The target is a helix-turn-helix domain-containing protein from Priestia: MFRRKVMLTINYGRCLLQDHLDRHRMSQARLSELSGVNRKLINDYIHHRKYMTLVTAVRISIVLNVTPLDLYEWTK

The starting antibody Fv, numbered sequentially along its heavy (H:) and light (L:) chains, with target residues left unprefixed: VH: EVQLEQSGAELMKPGASVKISCKATGYSFKLSIIEWIKQRPGHSLEWIGEILLLPGDIYYNEKVKGKVTFTADASSNTAYMQLSSLTSEDSAVYYCARKYFGKTYWGQGTTLTVSS VL: DIELTQSPATLSVTPGDSVSLSCRASQSVKTFLHWYQQKSHESPRLLIKYASTLLSGIPSRFSGSGSGTDFTLSINSVETEDFGVYFCQQERKLPVTFGGGTKLDIK

This is the structural model for those sequences.
């Protein structure tokens, strides 16, 4: 009889992007300019209307000097 | 691994100015944040401020406004902190720290002694 | 400024003991709380970022927990190389601030 595989569950929690912007006194517009990410998308991430793609998270994390995983809380 | 090397210990008189350097090794210095931290004997760490090298933005702790100036030279991968109008309260170990790709690297510290 | 209060100020333990160090913030720092270790005559070493994320190269006996105002650094089975001072740091709001430290003495 095969053992049932343990299913890992990980989900997006709160987006920390506004907190990172506040840490650096950086506006959404400034982040948009430095990262190349559209200003409307940045606002959507902060207000939980959309989630970042991996590439977008990497671009933002480079500007903010964090890892992409540091942009979100994570829940199980 | 990236290393940070700070300039050597300084013995200064009150009223003088001093410039402490922090040289980074490794790849692109411009993608870093360089922070400066003060530690007096028997005290905790005190954040002096930072320079965000990519945008060029500088932030000082309000408590050191007018005493501290940050600069950087991308051609030599070196950040600088200048302290002016030195007093005995400025005697401390000063660290630079580099944030890069979610990691933090610390310099070895520069001991500043201000005495008459 | 956000004040970080660390307790206890000093903790004396025998190698093999498990310990918990407390850091309490005067207002919420969410998860923007980091833990450093500083050994005598050395620069600080980042152990844990964002309350609970262990940095590469840090032994798994270290762990962090908490959010908001109350945070804990735990060391499971303390080793002799763990003695030193442990600082918490918040960076949710400028200026960045540090706690007063907890000295971990090995008996």
């Amino acid at each position: 009889m095969f053992r049932r595989k343990v299913m890992l569950t990980i989900n997006y929690g709160r987006c920390l992007l506004q907190d990172h912007l506040d840490r650096h006194r950086m506006s959404q517009a400034r982040l948009s300019e430095l990262s190349g990410v559209n200003r409307k998308l940045i606002n959507d991430y902060i207000h939980h209307r959309k989630y970042m793609t991996l590439v977008t998270a990497v671009r933002i994390s480079i500007v903010l000097n964090v890892t992409p995983l540091d942009l979100y809380e994570w829940t199980k | 691994e990236v290393q940070l090397e700070q300039s050597g210990a300084e013995l200064m008189k009150p009223g003088a100015s001093v410039k402490i350097s922090c040289k980074a090794t490794g790849y692109s210095f411009k993608l870093s944040i360089i922070e400066w931290i003060k530690q007096r004997p028997g005290h905790s760490l005190e954040w002096i401020g930072e320079i965000l090298l990519l945008p060029g933005d500088i932030y000082y702790n309000e408590k050191v406004k007018g005493k501290v100036t940050f600069t950087a030279d991308a051609s030599s991968n070196t950040a600088y902190m200048q302290l002016s109008s030195l007093t005995s309260e400025d005697s401390a170990v000063y660290y630079c720290a580099r944030k890069y790709f979610g990691k933090t690297y610390w310099g070895q510290g520069t001991t500043l002694t201000v005495s008459s | 400024d956000i004040e970080l209060t660390q307790s206890p100020a000093t903790l004396s333990v025998t190698p093999g003991d498990s310990v918990s160090l407390s850091c309490r913030a005067s207002q919420s720092v969410k998860t923007f709380l980091h833990w450093y270790q500083q050994k005598s005559h050395e620069s600080p070493r980042l152990l844990i970022k964002y309350a609970s994320t262990l940095l590469s190269g840090i032994p798994s006996r270290f762990s962090g927990s908490g959010s908001g105002t109350d945070f804990t650094l735990s060391i499971n089975s303390v080793e002799t190389e763990d003695f030193g001072v442990y600082f918490c740091q918040q960076e949710r709001k400028l200026p960045v601030t540090f706690g007063g430290g907890t000295k971990l003495d090995i008996k």

All structures and binding effects here, however plausible, are computed rather than measured.

## Candidate 1

Problem: Is binding diminished in the H:G102A/L:Y50D variant?

Solution: Yes, it is predicted to fall. The CDR-L2 tyrosine rests against H20 and D70, whereas aspartate loses that packing and puts a negative charge beside D70, probably repelling it. H:A102 only grazes T67. The starting design remains the incumbent.

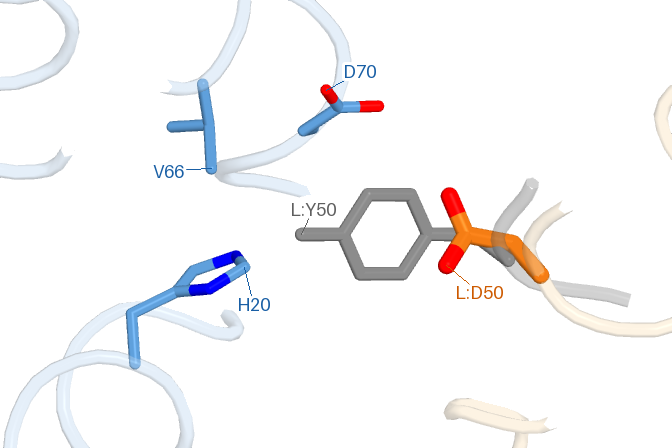
L:Y50D near H20, V66 and D70, with the old side chain gray, the new one orange and target residues blue. The close-ups each come from a single predicted structure, whose polar contacts are dashed; the description keeps to bonds found in a majority of the models.

## Candidate 2

Problem: I'm worried H:P55L/H:Y100F might wreck binding. Should I be?

Solution: Yes, binding is predicted to worsen. In CDR-H2, H:L55 packs against R30 and L34 but loses the proline's backbone hydrogen bond to R30, and H:L54 leaves V63. Leucine may be too long here. Either ring at H:100 merely brushes N65.

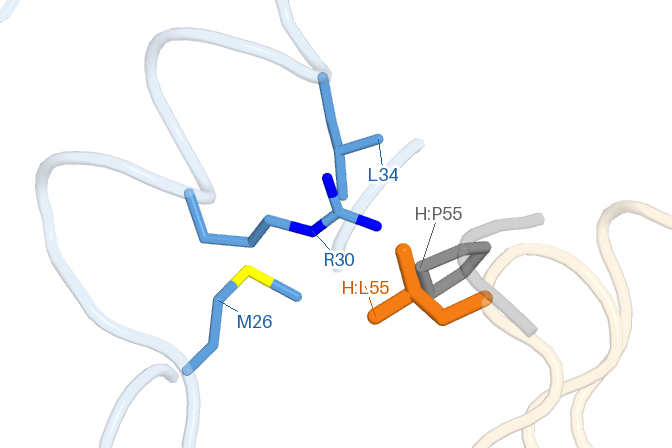
H:P55L beside M26, R30 and L34.

## Candidate 3

Problem: What happens to binding when the binder carries H:L54I/L:F32A?

Solution: It probably deteriorates sharply, and no reliable complex emerges. In the incumbent, H:L54 contacts V63 and the CDR-L1 ring L:F32 covers D19 and H20. Alanine removes that ring and isoleucine reshapes the other contact, so either could be responsible.

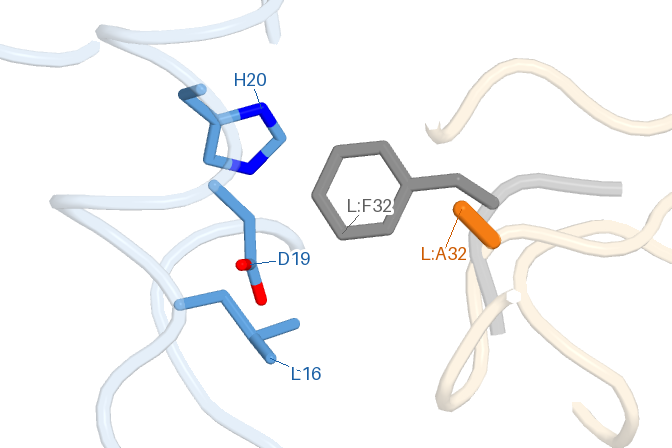
L:F32A with L16, D19 and H20.

## Candidate 4

Problem: I'm tempted to drop H:P55T/H:G102D/L:F32R/L:L94F. Would I miss a better binder?

Solution: No, drop it; predicted binding declines. L:R32 hydrogen-bonds to H20 but brings positive charge close to R23, while H:T55 loses the backbone bond to R30 and hardly reaches L34. These costs may outweigh H:D102's new packing against T67. L:F94 keeps the leucine's contacts with R23 and R25.

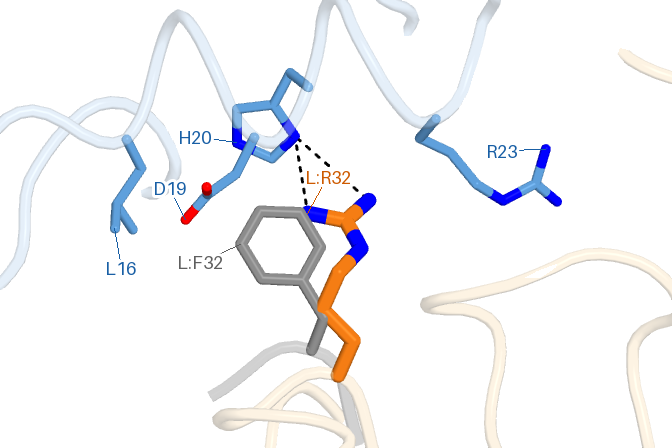
L:F32R among L16, D19, H20 and R23.

## Candidate 5

Problem: Is H:D57Q/H:K99Y/H:G102F/L:K49Y likely to harm binding?

Solution: Yes, the predicted harm is large, with no dependable binding mode. Neutral replacements cannot keep the salt bridges from H:D57 to R30 and L:K49 to D70. Removing H:K99's charge near R23 looks attractive, but two new rings may crowd CDR-H3.

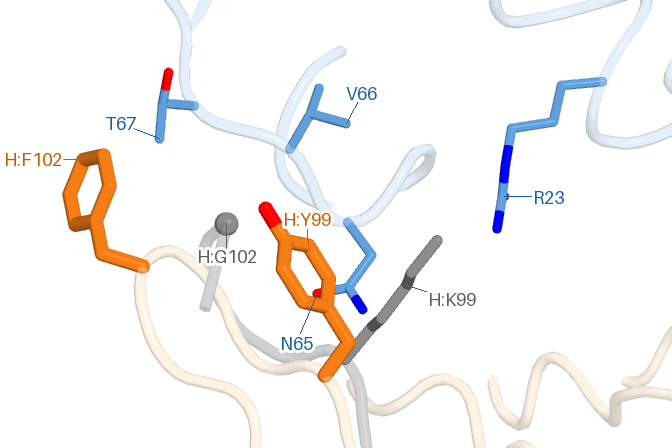
H:G102F and H:K99Y near R23, N65, V66 and T67.

## Candidate 6

Problem: Is binding diminished in the H:E50H/H:L54I/L:Y50E/L:E91D variant?

Solution: Yes, severely in the prediction, which cannot place the antibody with confidence. H:E50 and L:E91 both form salt bridges with R23; one loses its charge and the other is shortened. L:Y50E also puts an acid where the ring met D70, and H:L54I alters the residue touching V63. Their effects cannot be separated.

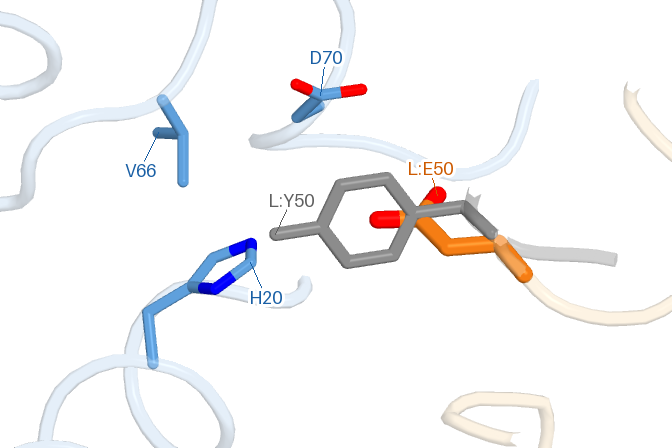
L:Y50E with H20, V66 and D70.

## Candidate 7

Problem: Should I worry that H:I33P/H:P55F/H:Y100W/H:F101V might wreck binding?

Solution: Yes, binding is predicted to worsen greatly, leaving the pose uncertain. The incumbent sets H:I33 against N65 and H:F101 against I62. Proline may distort CDR-H1, valine has less reach than phenylalanine, and the larger rings at H:55 and H:100 may not fit.

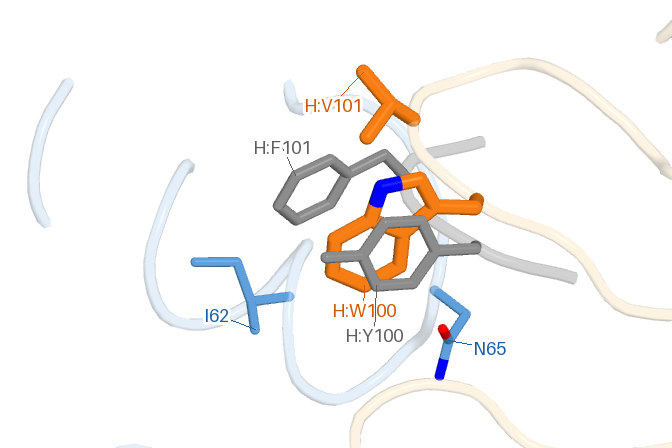
H:F101V and H:Y100W near I62 and N65, with the variant laid onto the incumbent's pose.

## Candidate 8

Problem: What happens to binding with H:P55W/H:K99M/H:G102N/L:L94D?

Solution: It probably deteriorates badly, and no convincing complex forms. Tryptophan may overfill the proline's place by R30 and L34. Aspartate might seem suited to R23 and R25, but it sacrifices the greasy surface L:L94 lays against them. The two CDR-H3 substitutions further obscure the cause.

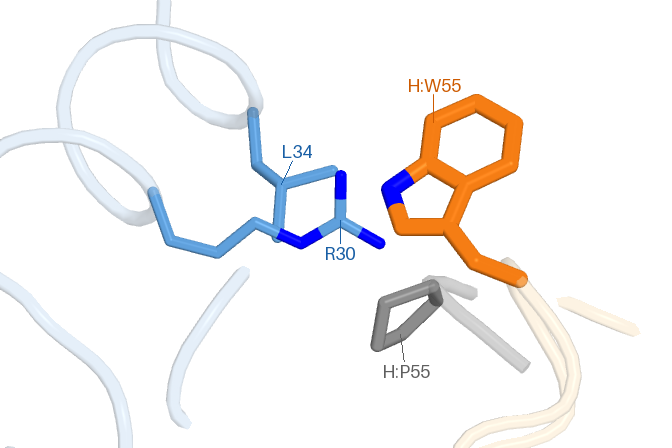
H:P55W by R30 and L34, with the variant superimposed on the incumbent's pose.

## Candidate 9

Problem: Would dropping H:L54V/L:Y50L mean missing a better binder?

Solution: No, modelled binding declines. The shorter H:V54 loses V63, while L:L50 keeps D70 but no longer reaches H20. Nearby, H:L52 loses H24 and H:P55 loses its hydrogen bond to R30. Staying hydrophobic is apparently not enough; reach seems to matter too.

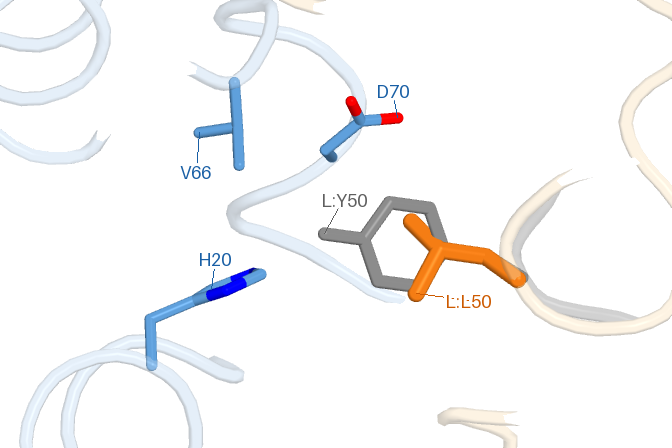
L:Y50L alongside H20, V66 and D70.

## Candidate 10

Problem: Is H:K30T likely to be harmful to binding?

Solution: No, it is likely neutral. Neither lysine nor threonine at this CDR-H1 position makes a lasting target contact. H:P55's hydrogen bond to R30 disappears without evident cost, so that bond alone may count for little. The incumbent stays.

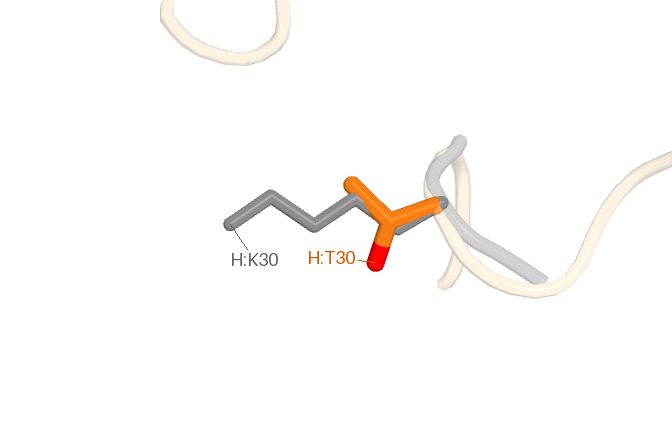
H:K30T, with no target residue close enough to draw.

## Candidate 11

Problem: Is binding diminished in the H:E50W/H:L54V/L:K30H/L:K49E variant?

Solution: Yes, a steep drop is predicted, with no trustworthy pose. The substitutions disturb three salt bridges: H:E50 to R23, L:K30 to D19 and L:K49 to D70. The last charge is reversed, which could repel D70, and H:L54V shortens the side chain meeting V63.

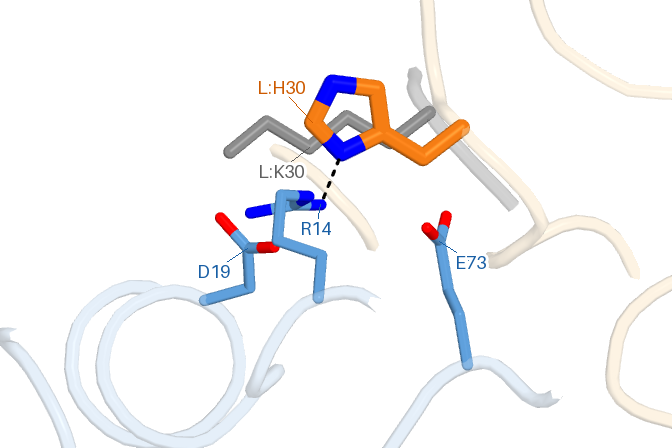
L:K30H near R14, D19 and E73.

## Candidate 12

Problem: I'm worried H:L52E/H:K103D/H:T104V/L:K93S might wreck binding. Should I be?

Solution: No, binding is predicted to improve, and this becomes the incumbent. H:L52 simply leans on H24, whereas glutamate hydrogen-bonds to it and forms a salt bridge with R23. H:F101 gains packing and a backbone bond with N65, and H:L54 picks up I62, although H:E35 loses its bridge to R23. The other three positions make no stable target contact before or after. H:L52E is the plausible driver, but it is not tested alone.

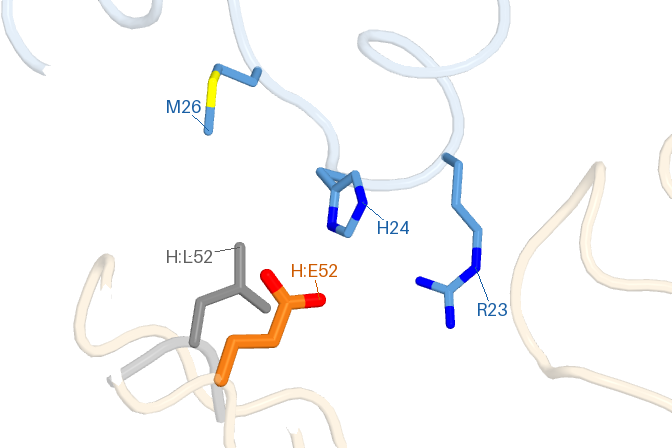
H:L52E with R23, H24 and M26.

## Candidate 13

Problem: What happens to binding when the binder carries H:P55V?

Solution: Binding probably improves, and the substitution is carried forward. The incumbent's proline offers only a backbone hydrogen bond to R30. Valine keeps it and adds packing against L34, though H:E52's bridge to R23 drops out. A compact hydrophobe seems to suit this spot, consistent with the poorer candidates carrying polar threonine or bulkier residues, although those have other substitutions too.

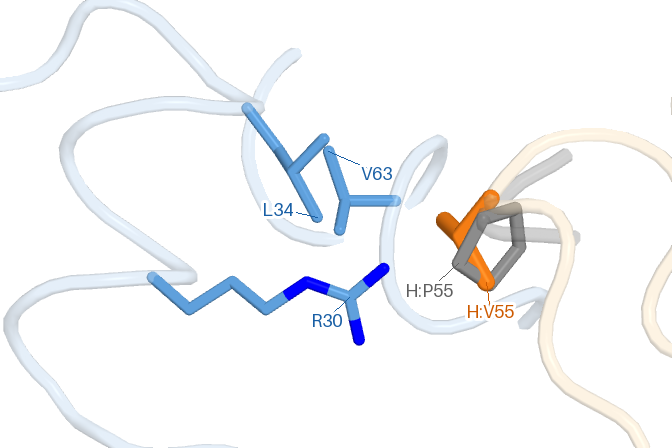
H:P55V beside R30, L34 and V63.

## Candidate 14

Problem: I'm tempted to drop L:F32E. Would I miss a better binder?

Solution: No, predicted binding declines drastically, and the pose becomes unreliable. Glutamate removes the ring lying over D19 and H20 and would bring an acid toward D19. Together with the alanine and arginine candidates, this single substitution suggests the site needs a broad, uncharged surface.

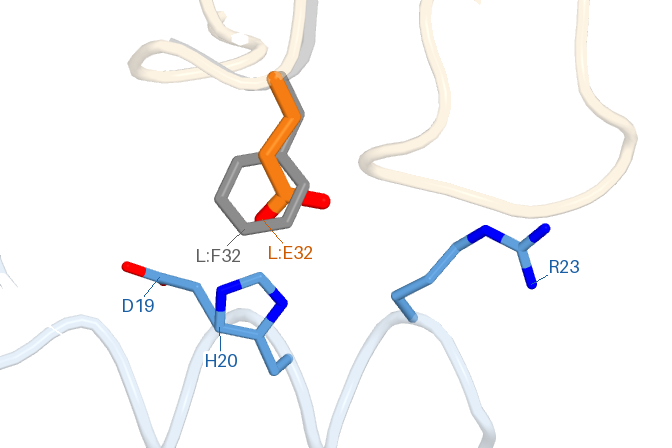
L:F32E near D19, H20 and R23, with the variant overlaid on the incumbent's pose.

## Candidate 15

Problem: Is H:D57E/L:R92N likely to harm binding?

Solution: Yes, it is likely harmful. H:E57 keeps the aspartate's charge yet loses the salt bridge to R30, suggesting that length matters, and H:V55's backbone bond to R30 goes too. In CDR-L3, asparagine gives up L:R92's faint contacts with D19 and D22.

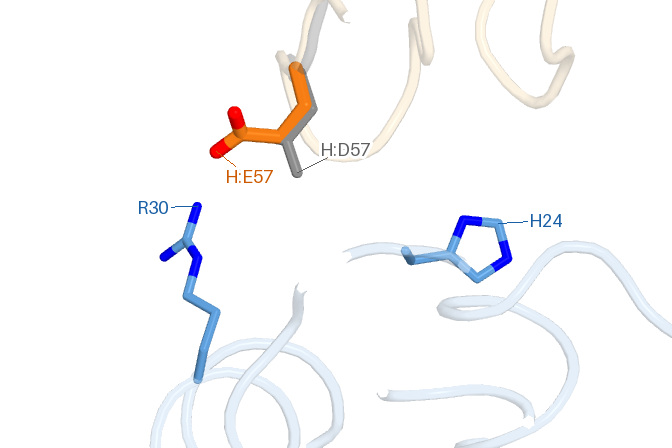
H:D57E with H24 and R30.

## Candidate 16

Problem: Is binding diminished in the L:K30S/L:L55M variant?

Solution: No, it is predicted to strengthen, making this the incumbent. L:K30 forms a salt bridge with D19 but sits close to the positive R14. Serine hydrogen-bonds to both, plausibly relieving repulsion. L:F32 also gains L16, L:R92 packs against D19, and L:E91 adds a backbone bond to R23. L:55 holds no target contact as either residue, though an indirect contribution remains possible.

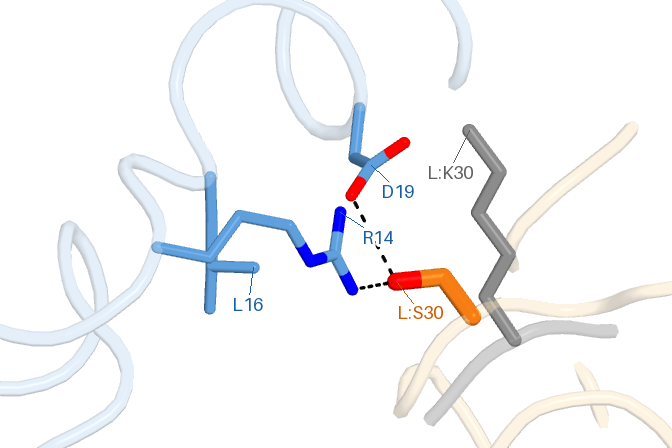
L:K30S among R14, L16 and D19.

## What the target wants

The best design overall is candidate 16, predicted to bind far better than the start through a confidently modelled interface. It carries H:L52E/H:P55V/H:K103D/H:T104V/L:K30S/L:L55M/L:K93S.

Its sequence is: VH: EVQLEQSGAELMKPGASVKISCKATGYSFKLSIIEWIKQRPGHSLEWIGEIELLVGDIYYNEKVKGKVTFTADASSNTAYMQLSSLTSEDSAVYYCARKYFGDVYWGQGTTLTVSS VL: DIELTQSPATLSVTPGDSVSLSCRASQSVSTFLHWYQQKSHESPRLLIKYASTLMSGIPSRFSGSGSGTDFTLSINSVETEDFGVYFCQQERSLPVTFGGGTKLDIK

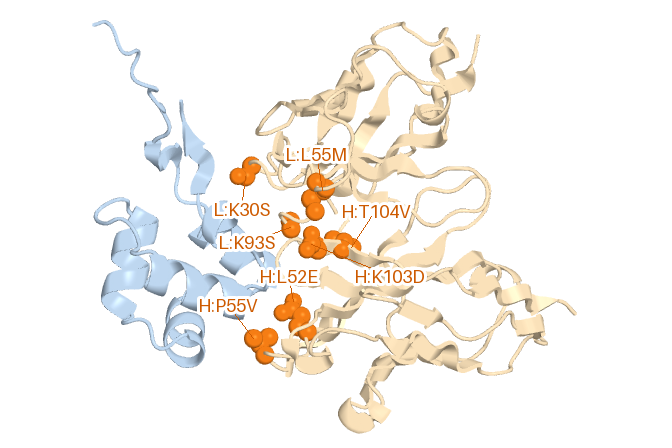
The final complex, with the target pale blue, the binder pale orange and side chains that differ from the start as orange spheres.

The predictions favor acids around the helical R23, which pairs with H:E35, H:E50, H:E52 and L:E91 in the final model. R30 is best served by the short H:D57. The target's own acids take positive partners, L:K49 for D70 and L:R92 for D19 and D22, while a small, neutral hydrogen-bonding residue suits L:30, between R14 and D19.

They also favor closely fitted packing: aromatic L:F32 over L16, D19 and H20, L:Y50 against H20 and D70, and H:F101 across I62, N65 and V66. Compact H:V55 meets L34, with leucines at H:54 for I62 and L:94 for R23 and R25.

The predictions disfavor charge at L:32 or L:50, trimming those rings, bulk at H:55 and disrupting the salt bridges to R23, R30 and D70. Most of these warnings rest on combined substitutions; the evidence is most direct for keeping L:F32 and choosing H:V55.